A helical minibinder for a fungal FAS1 domain

A tryptophan, set in a loop between a proline and a glutamate, is the most distinctive residue of the site considered here. It belongs to a FAS1 domain-containing protein from Dothideomycetes, and the sequence shown may be a single domain of that protein.

Target sequence: MAPTGDASSGIIISDVIGRAQNIAIFSGLTRDIDAVSGRLEDASQNATVLAPDNSVMKSLKRKPWEDPEDYDQLGAQAYEGSSGSDRAHSNLERFVKSHIVPDSPWEEGKKVKTLAGNEIWWESKNGQKMIQPGDIEVKSIADKVANGEIWMLGGSLS

Starting binder: QTLEEKIAKFRVALYFIQEFYEEFTEQFRFFAKTGDDGNIDILEEAFEILMSWVLDELEDLLQ

In silico complex, binder last:
């Protein structure tokens, strides 16, 4: 199969990520993170977007802006004031970046680092793409466009 | 979890709902103009999930 150019002439990830409504919560988060949104808007930069679907976002035990280490170090007021707001935004940024692979196409077994620095790979188990570590199911590939792909996940990488 | 922790979580949740409101409103307008009822329904469900984040924190406060 040809690389990204044949999937969708001139259409890029930022053109379609808002249309994939089963990931609307995650796609909305990407718009708030300049480093991520800038990459997805750039036709010269490839990405594989690993988007938790809306039901995964609903079931998260911690909100994407929360980090238990913040509570351990700073206590109840971890997210108070301007510094707390900055900390929450930084945690959110890390959450989103941990779901962006700056590589597409992404071959089975290839170890890559996400924009957050996490090292991941995927492998087929019984015909199902599973992201490792953690056995995170890829439910479907929602879109393939000129600068990459959007994969819908049945779990969260963070 | 202390009361102050619960209040802080609630405030952060409200802050981020405000961010989503602006983006989701733009998407609702787009799908309304194009008549895409299926995507409107999915987006409404997503918005309900976001609101549940606020309600979860409120329920914690009221315990």
């Amino acid at each position: 199969m040809a690389p990204t150019g044949d999937a969708s002439s001139g259409i890029i990830i930022s053109d379609v990520i808002g249309r994939a409504q089963n990931i609307a919560i995650f796609s909305g988060l990407t718009r708030d993170i300049d480093a991520v949104s800038g990459r997805l808007e750039d036709a010269s930069q490839n990405a594989t977007v690993l988007a938790p679907d809306n039901s995964v976002m609903k079931s998260l035990k911690r909100k994407p802006w929360e980090d238990p280490e913040d509570y351990d170090q700073l206590g109840a007021q971890a997210y108070e004031g301007s510094s707390g707001s900055d900390r929450a935004h930084s945690n959110l940024e890390r959450f989103v970046k941990s779901h962006i692979v700056p590589d597409s196409p992404w071959e089975e077994g290839k170890k890559v680092k996400t924009l957050a620095g996490n090292e991941i790979w995927w492998e087929s188990k019984n015909g199902q793409k599973m992201i490792q570590p953690g056995d995170i199911e890829v439910k479907s590939i929602a879109d393939k466009v000129a600068n990459g792909e959007i994969w819908m996940l049945g779990g969260s990488l963070s | 979890q202390t009361l102050e922790e619960k209040i802080a979580k609630f405030r952060v949740a409200l802050y981020f709902i405000q961010e989503f409101y602006e983006e989701f409103t733009e998407q609702f307008r787009f799908f309304a103009k194009t008549g895409d009822d299926g995507n409107i329904d999915i987006l409404e469900e997503a918005f309900e999930i976001l609101m549940s984040w606020v309600l979860d924190e409120l329920e914690d406060l009221l315990q």

The tryptophan is target W65, and the binder is a 63-residue design built around two helices. Nothing here is measured in a laboratory: the structures and the effects of mutations are all computed. The starting binder cannot be placed reliably on the target. It serves as the first lead, and each mutant is made from, and compared with, the current lead.

1. With I42D, predicted affinity is higher. The binder now settles into a defined pose, with D42, on its second helix, lying against Q21 and N22 in a target loop. An aspartate plausibly suits these polar amides better than a hydrophobic isoleucine, although there is no reliable earlier pose for comparison. I42D is carried forward.

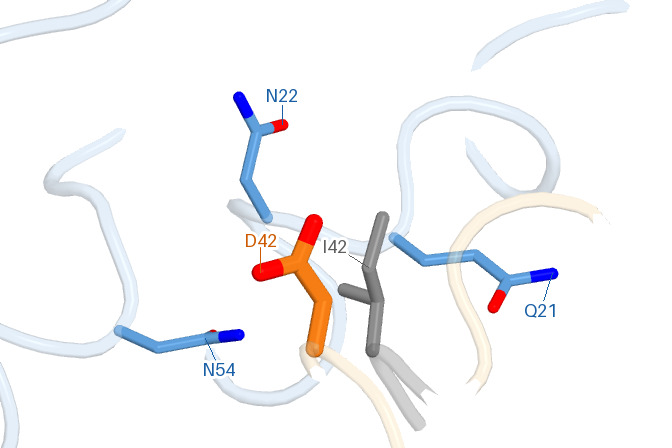
Binder I42D beside target Q21, N22 and N54, with the old side chain in gray, the new one in orange and target residues in blue. Throughout, dashed lines are the polar contacts of just the one model drawn; the discussion ignores those that don't recur across predictions.

2. The pair E5D and I49V leaves predicted affinity about the same. On the binder's first helix, D5 keeps the salt bridge that E5 makes with target R87. On the second, V49 still meets target I25 and K58 but no longer reaches N54, which gains a backbone hydrogen bond with binder D42. Both mutations shorten a side chain while preserving its chemistry, which may explain the tolerance. Neither is kept.

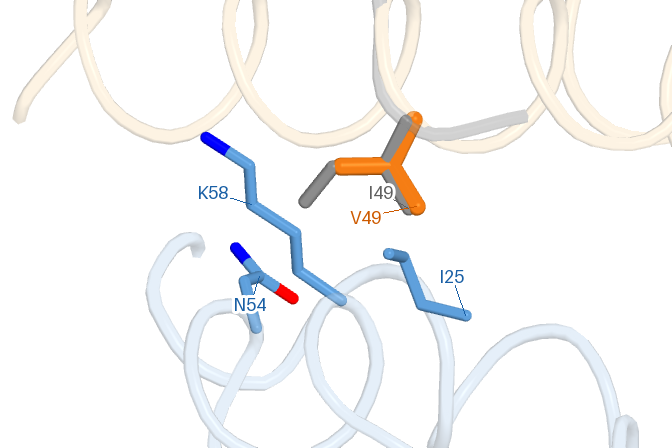
Binder I49V with target I25, N54 and K58.

3. The K9N mutant scores far below the current lead. Binder K9 rests against target W65, whereas with N9 the binder has no dependable placement. Lysine's long aliphatic stem can lie along an indole ring, and the short, polar asparagine probably cannot supply that surface. K9 stays.

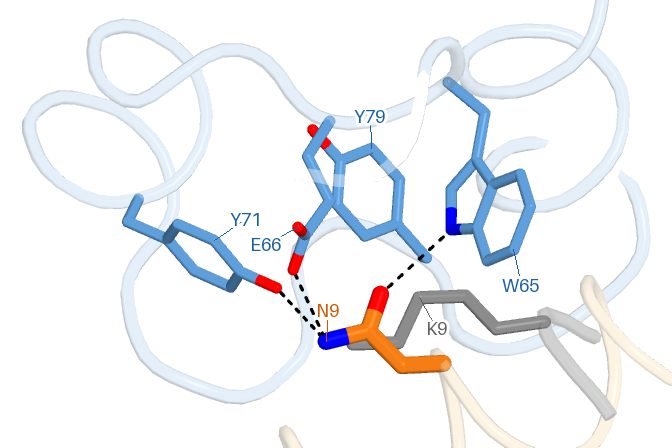
Binder K9N with target W65, E66, Y71 and Y79.

4. When E23S, D42Q and W53Q are combined, the modelled interface deteriorates sharply. The pose becomes uncertain, and the mutant is discarded. In the lead, binder E23 only grazes target R31, D42 lies against Q21 and N22, and W53 spans target I25, M57, K63, P64 and W65. Losing that broad aromatic surface is the likeliest cause, but the three mutations are not separated.

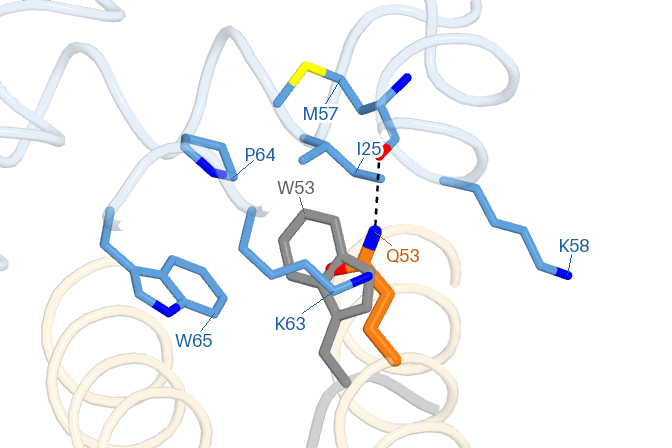
Binder W53Q with target I25, M57, K63, P64 and W65.

5. F16I together with L43T lowers predicted affinity. Binder F16 sits in a hydrophobic patch formed by target L29, W65 and L92, while L43 leans on target Q21; the mutant has no well-defined pose. Both replacements are smaller and branch close to the backbone, so either could cost packing or helix stability. The lead is unchanged.

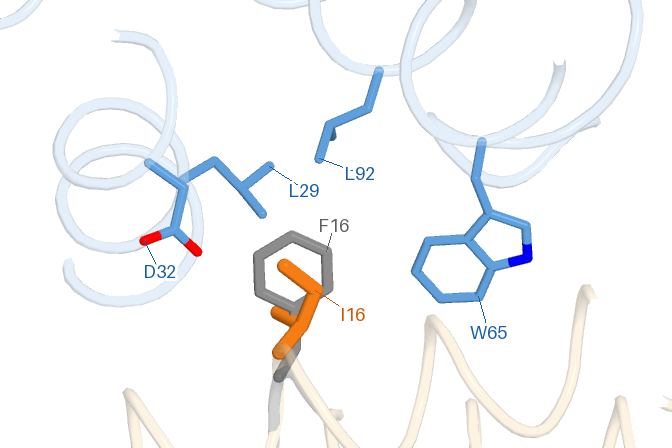
Binder F16I, with the mutant laid onto the earlier pose, near target L29, D32, W65 and L92.

6. A mutant carrying E5R, F16M and E23Y scores below the current lead. It too lacks a trustworthy pose and is dropped. Binder R5 puts a positive charge where E5 pairs with target R87, M16 removes the ring from the L29, W65 and L92 patch, and Y23 adds bulk at a marginal contact with target R31. Any of these may contribute.

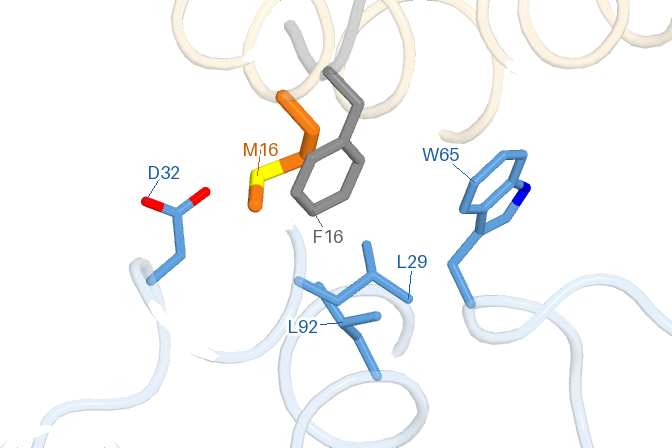
Binder F16M, with the mutant laid onto the earlier pose, near target L29, D32, W65 and L92.

7. For F16R alone, predicted affinity is lower. The contacts of binder F16 with target L29, W65 and L92 give way to an uncertain placement, and here the loss belongs to one position. A charged group is presumably costly in this greasy patch. Since the mutants with isoleucine and methionine also fall short, the ring's shape may matter too. F16 is retained.

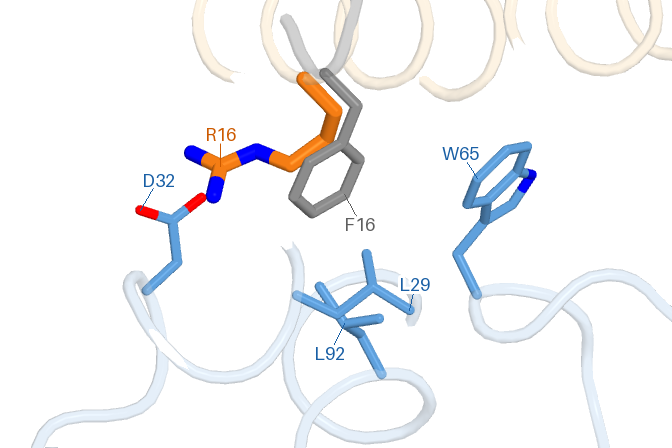
Binder F16R, with the mutant laid onto the earlier pose, near target L29, D32, W65 and L92.

8. With L50R and E57R, predicted affinity is much lower. In the lead, binder L50 covers target I25, and E57 touches and hydrogen-bonds to target W65 despite the nearby negative charge of E66. Arginine might relieve that repulsion, but it also removes the hydrogen-bond acceptor, while R50 brings charge to a hydrophobic contact. No reliable pose remains to tell these effects apart, and both mutations are set aside.

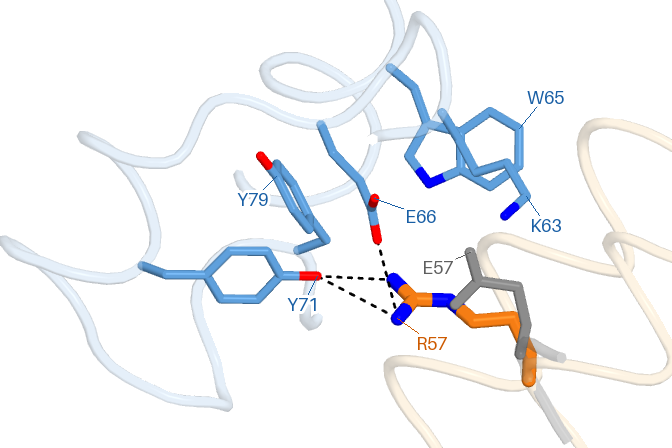
Binder E57R with target K63, W65, E66, Y71 and Y79.

9. On introducing F24Y, the modelled interface improves. Neither residue at this first-helix position makes a persistent contact with the target, so direct contacts do not explain the gain. Nearby, the binder rearranges: G38 forms a backbone hydrogen bond with target Q21, N39 bonds to the backbone of target G18 and meets R19, and D42 and L43 leave Q21. The hydroxyl may act through the binder's own structure. F24Y joins the lead.

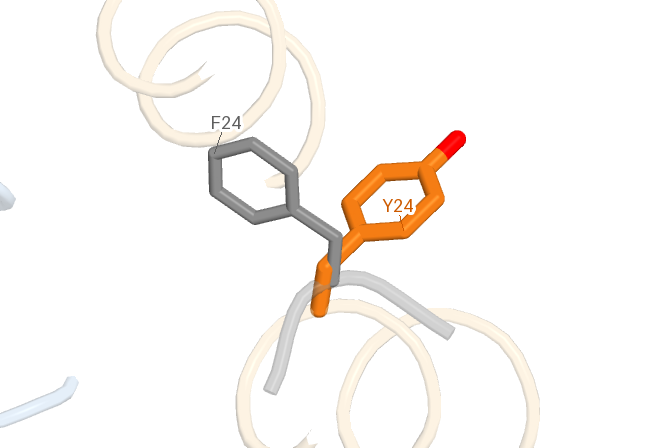
Binder F24Y, with no target residue close enough to be drawn.

10. The double mutant E4Q and A13T scores above the current lead. Binder E4 hardly reaches target S83 and G84, whereas Q4 lies against A76. T13 keeps the contact of A13 with target W65, offering it a slightly larger side chain. Binder E5 also gains target Y71, and N39 moves its hydrogen bond from the backbone of target G18 to that of R19. A closer fit along the first helix is a plausible reason, though neither mutation is tested alone. Both are adopted.

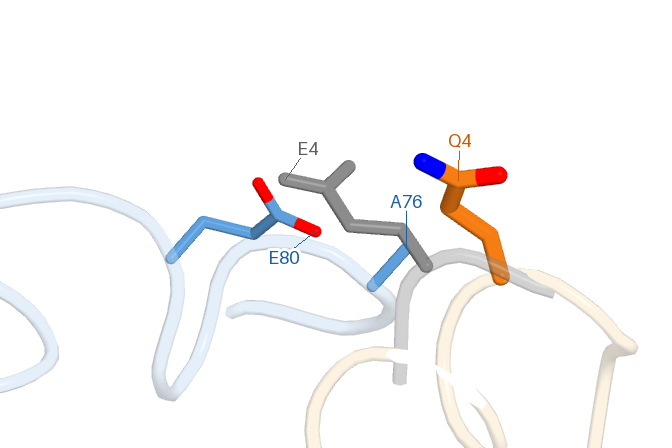
Binder E4Q, with the old binder laid onto the new pose, beside target A76 and E80.

11. Y15E gives a lower predicted affinity. Binder Y15 has no lasting target contact, and E15 only brushes target H89. Farther away, binder F16 gains target I25, but F31 loses Q21 and N39 loses its hydrogen bonds to the target backbone at R19 and Q21. The glutamate may bring charge to the interface edge without a firm partner, although the local contacts say little. It is not kept.

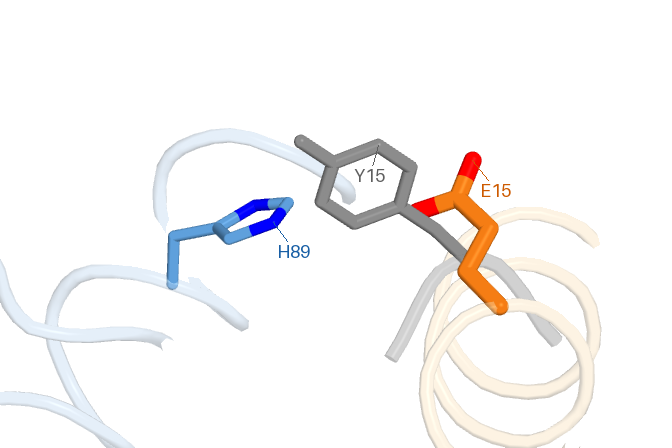
Binder Y15E, with the old binder laid onto the new pose, beside target H89.

12. With E5F, V12I and Y15M, the modelled interface improves. Binder E5 lies along target Y71, G75 and A76; F5 instead meets Y71, A76 and Y79, placing a ring among tyrosines. Binder V12 touches target W65 and Y79, while I12 reaches W65, S85 and A88, and M15 adds contact with S85 and H89. Binder R11 also gains a hydrogen bond to the backbone of target Y79. Added nonpolar packing probably outweighs the N39 hydrogen bonds that are lost, and all three mutations go forward with shared credit.

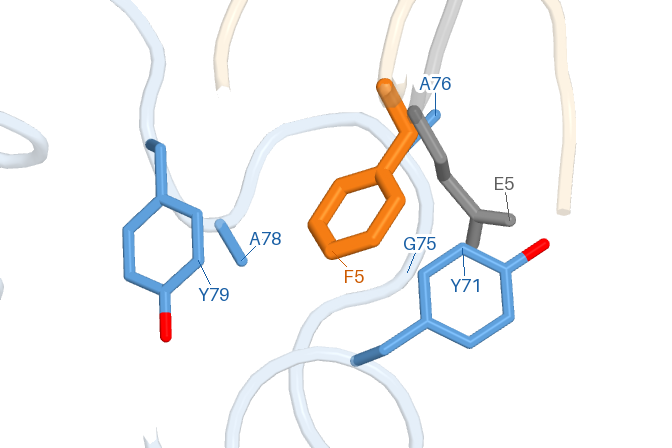
Binder E5F with target Y71, G75, A76, A78 and Y79.

13. Q4A combined with L43V scores far below the current lead. Binder A4 retains only a trace of the contact between Q4 and target A76, while position 43 skims target A24 with either side chain. Binder F5 and A8 lose target Y79, and Q1 loses Y71, despite a new salt bridge from binder R11 to target E80. The first helix may have slipped, or valine may weaken the second, but these modest changes do not fully account for so large a drop. The mutant is rejected.

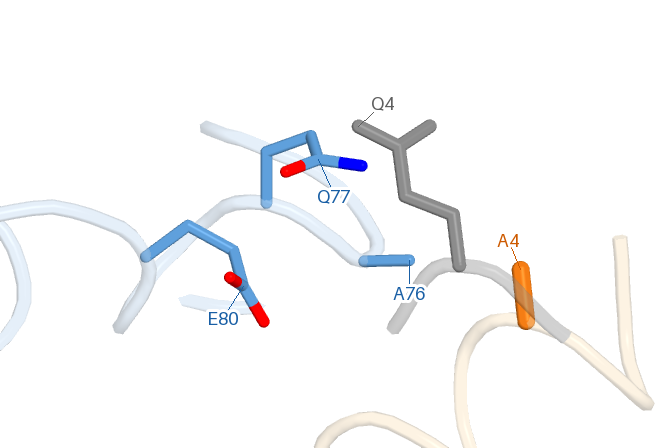
Binder Q4A with target A76, Q77 and E80.

14. Under I12D and I49W, the modelled interface deteriorates. Binder D12 gives up the packing of I12 against target W65, S85 and A88, and scarcely reaches A76 and Y79. Binder W49 covers more than I49, trading target N54 for L29, M57 and P64 and hydrogen-bonding to the M57 backbone. Meanwhile, binder F5 and A8 lose target Y79. An acid at a nonpolar contact is the likelier fault, but the tryptophan cannot be judged separately. Neither is retained.

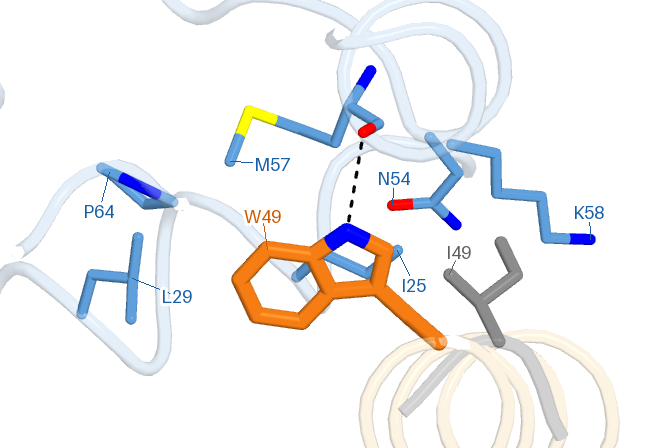
Binder I49W with target I25, L29, N54, M57, K58 and P64.

15. Predicted affinity with Q1E and E19K is higher. Binder E1 touches target Y71 just as Q1 does. The clearer change is at binder position 19, where glutamate sits near the like charge of target D32 and lysine forms a salt bridge with it. Binder E23 also ceases to crowd D32, and Q4 gains a hydrogen bond to target E80. Turning repulsion into attraction is the natural interpretation, though E19K is not isolated. Both mutations enter the lead.

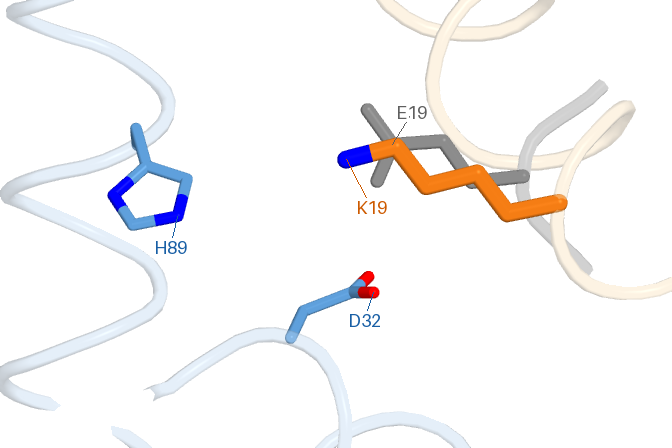
Binder E19K with target D32 and H89.

16. The combination of R11V, Q27R and L43V makes predicted affinity much lower. The binder can no longer be positioned with confidence. Valine cannot replace the hydrogen bonds from binder R11 to target S85 and the Y79 backbone. R27 adds positive charge where Q27 lightly approaches target G18, Q21 and R31, and V43 shortens a residue resting on Q21. Each is a possible liability, and none is kept.

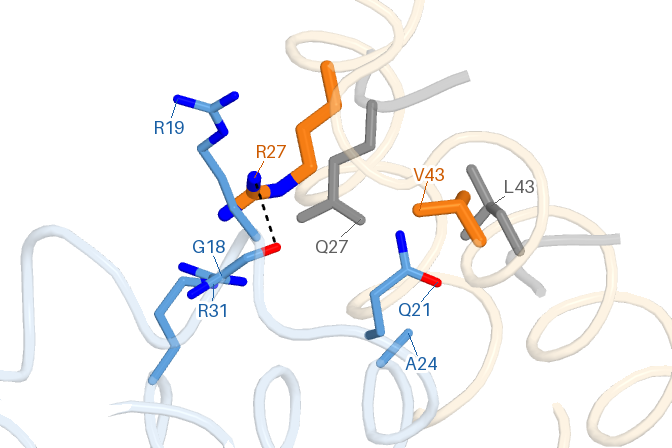
Binder Q27R and L43V with target G18, R19, Q21, A24 and R31.

17. The T2S and N39H mutant scores below the current lead. Binder S2, lacking threonine's methyl group, keeps only faint contact with target A76. Binder N39 hydrogen-bonds to the target backbone at R19 and Q21, whereas H39 bonds at G18 and lies against R19. Binder F31 and L43 also lose target Q21. Both ends of the interface seem to loosen, although earlier leads manage without those N39 bonds. The lead stands.

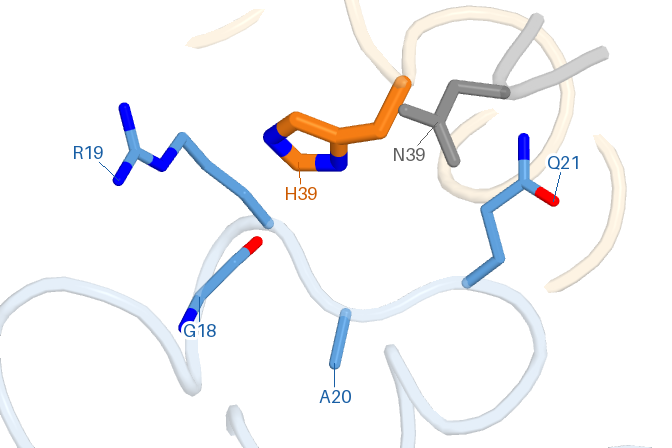
Binder N39H with target G18, R19, A20 and Q21.

18. With F16I and Q27D, the modelled interface deteriorates. Binder F16 reaches target W65, A88, H89 and L92, but I16 meets only L29 and W65. D27, like Q27, makes little contact. The pose shifts, taking binder F5 from target Y71 and A76 to G84 and A88 and breaking the bond between binder Q4 and target E80. This fits a role for F16 in holding the first helix in place, though D27 may contribute. Both mutations are left behind.

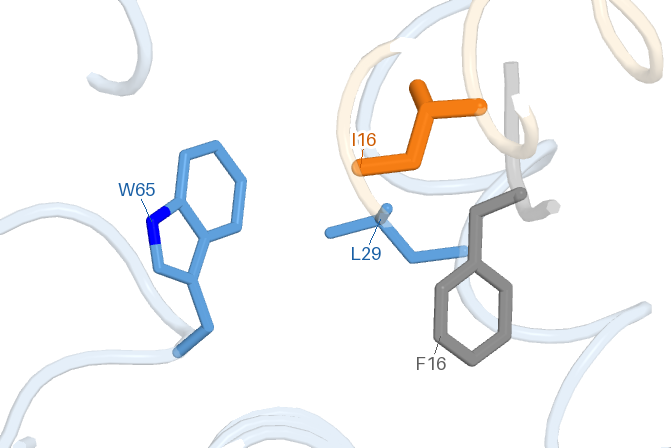
Binder F16I, with the old binder laid onto the new pose, beside target L29 and W65.

19. E23L with E57D scores level with the current lead. Binder L23 exchanges the salt bridge between E23 and target R31 for packing against G28 and R31. Binder D57 keeps the salt bridge to target K63 and remains near E66, but loses the close packing of E57 on K63. Elsewhere, binder D36 pairs with target R19 as F31 loses Q21. The gains and losses appear to balance, and the lead is not replaced.

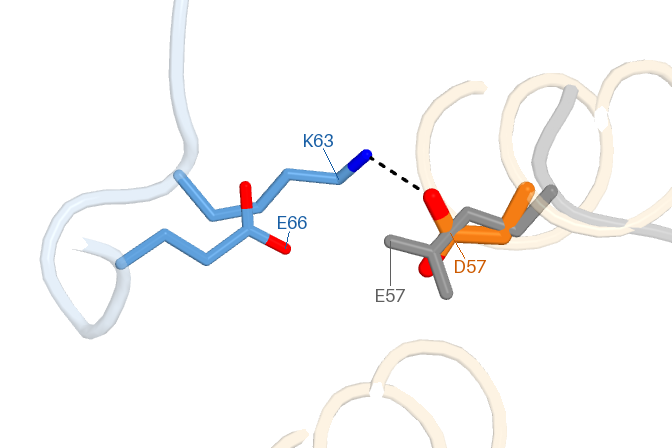
Binder E57D with target K63 and E66.

The best design overall is mutant 15, which carries Q1E, E4Q, E5F, V12I, A13T, Y15M, E19K, F24Y and I42D. Its predicted affinity is far higher than that of the starting binder, and its interface is modelled with confidence.

Final binder: ETLQFKIAKFRITLMFIQKFYEEYTEQFRFFAKTGDDGNIDDLEEAFEILMSWVLDELEDLLQ

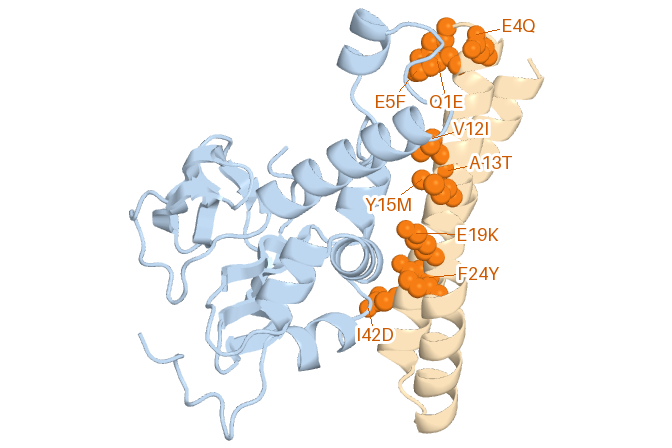
The final complex, with the target in pale blue, the binder in pale orange and the side chains that differ from the start as orange spheres.

The predictions favor a binder that surrounds target W65 with nonpolar surface. Binder I12, T13 and F16 supply it from the first helix and W53 from the second, with phenylalanine the preferred residue among those tried at 16. Binder F20, A46, I49 and L50 extend this core over target I25. Toward target Y71, A76 and Y79, the favored arrangement has an aromatic ring at binder position 5, a long side chain at 9, and hydrogen-bonding residues at 4 and 11, with M15 against target S85.

Around this core, the predictions favor complementary polar groups: binder K19 opposite target D32, an acid at 57 opposite target K63, and D42 and N39 along the target loop containing Q21. Binder positions 23 and 49 appear to allow some variation, and Y24 helps without touching the target. They disfavor shortening K9, replacing F16, and putting an acid at 15. On the less certain evidence of combined mutations, it is also best to avoid charge at binder positions 12 and 50, removal of the W53 ring, and smaller, branched residues in place of L43.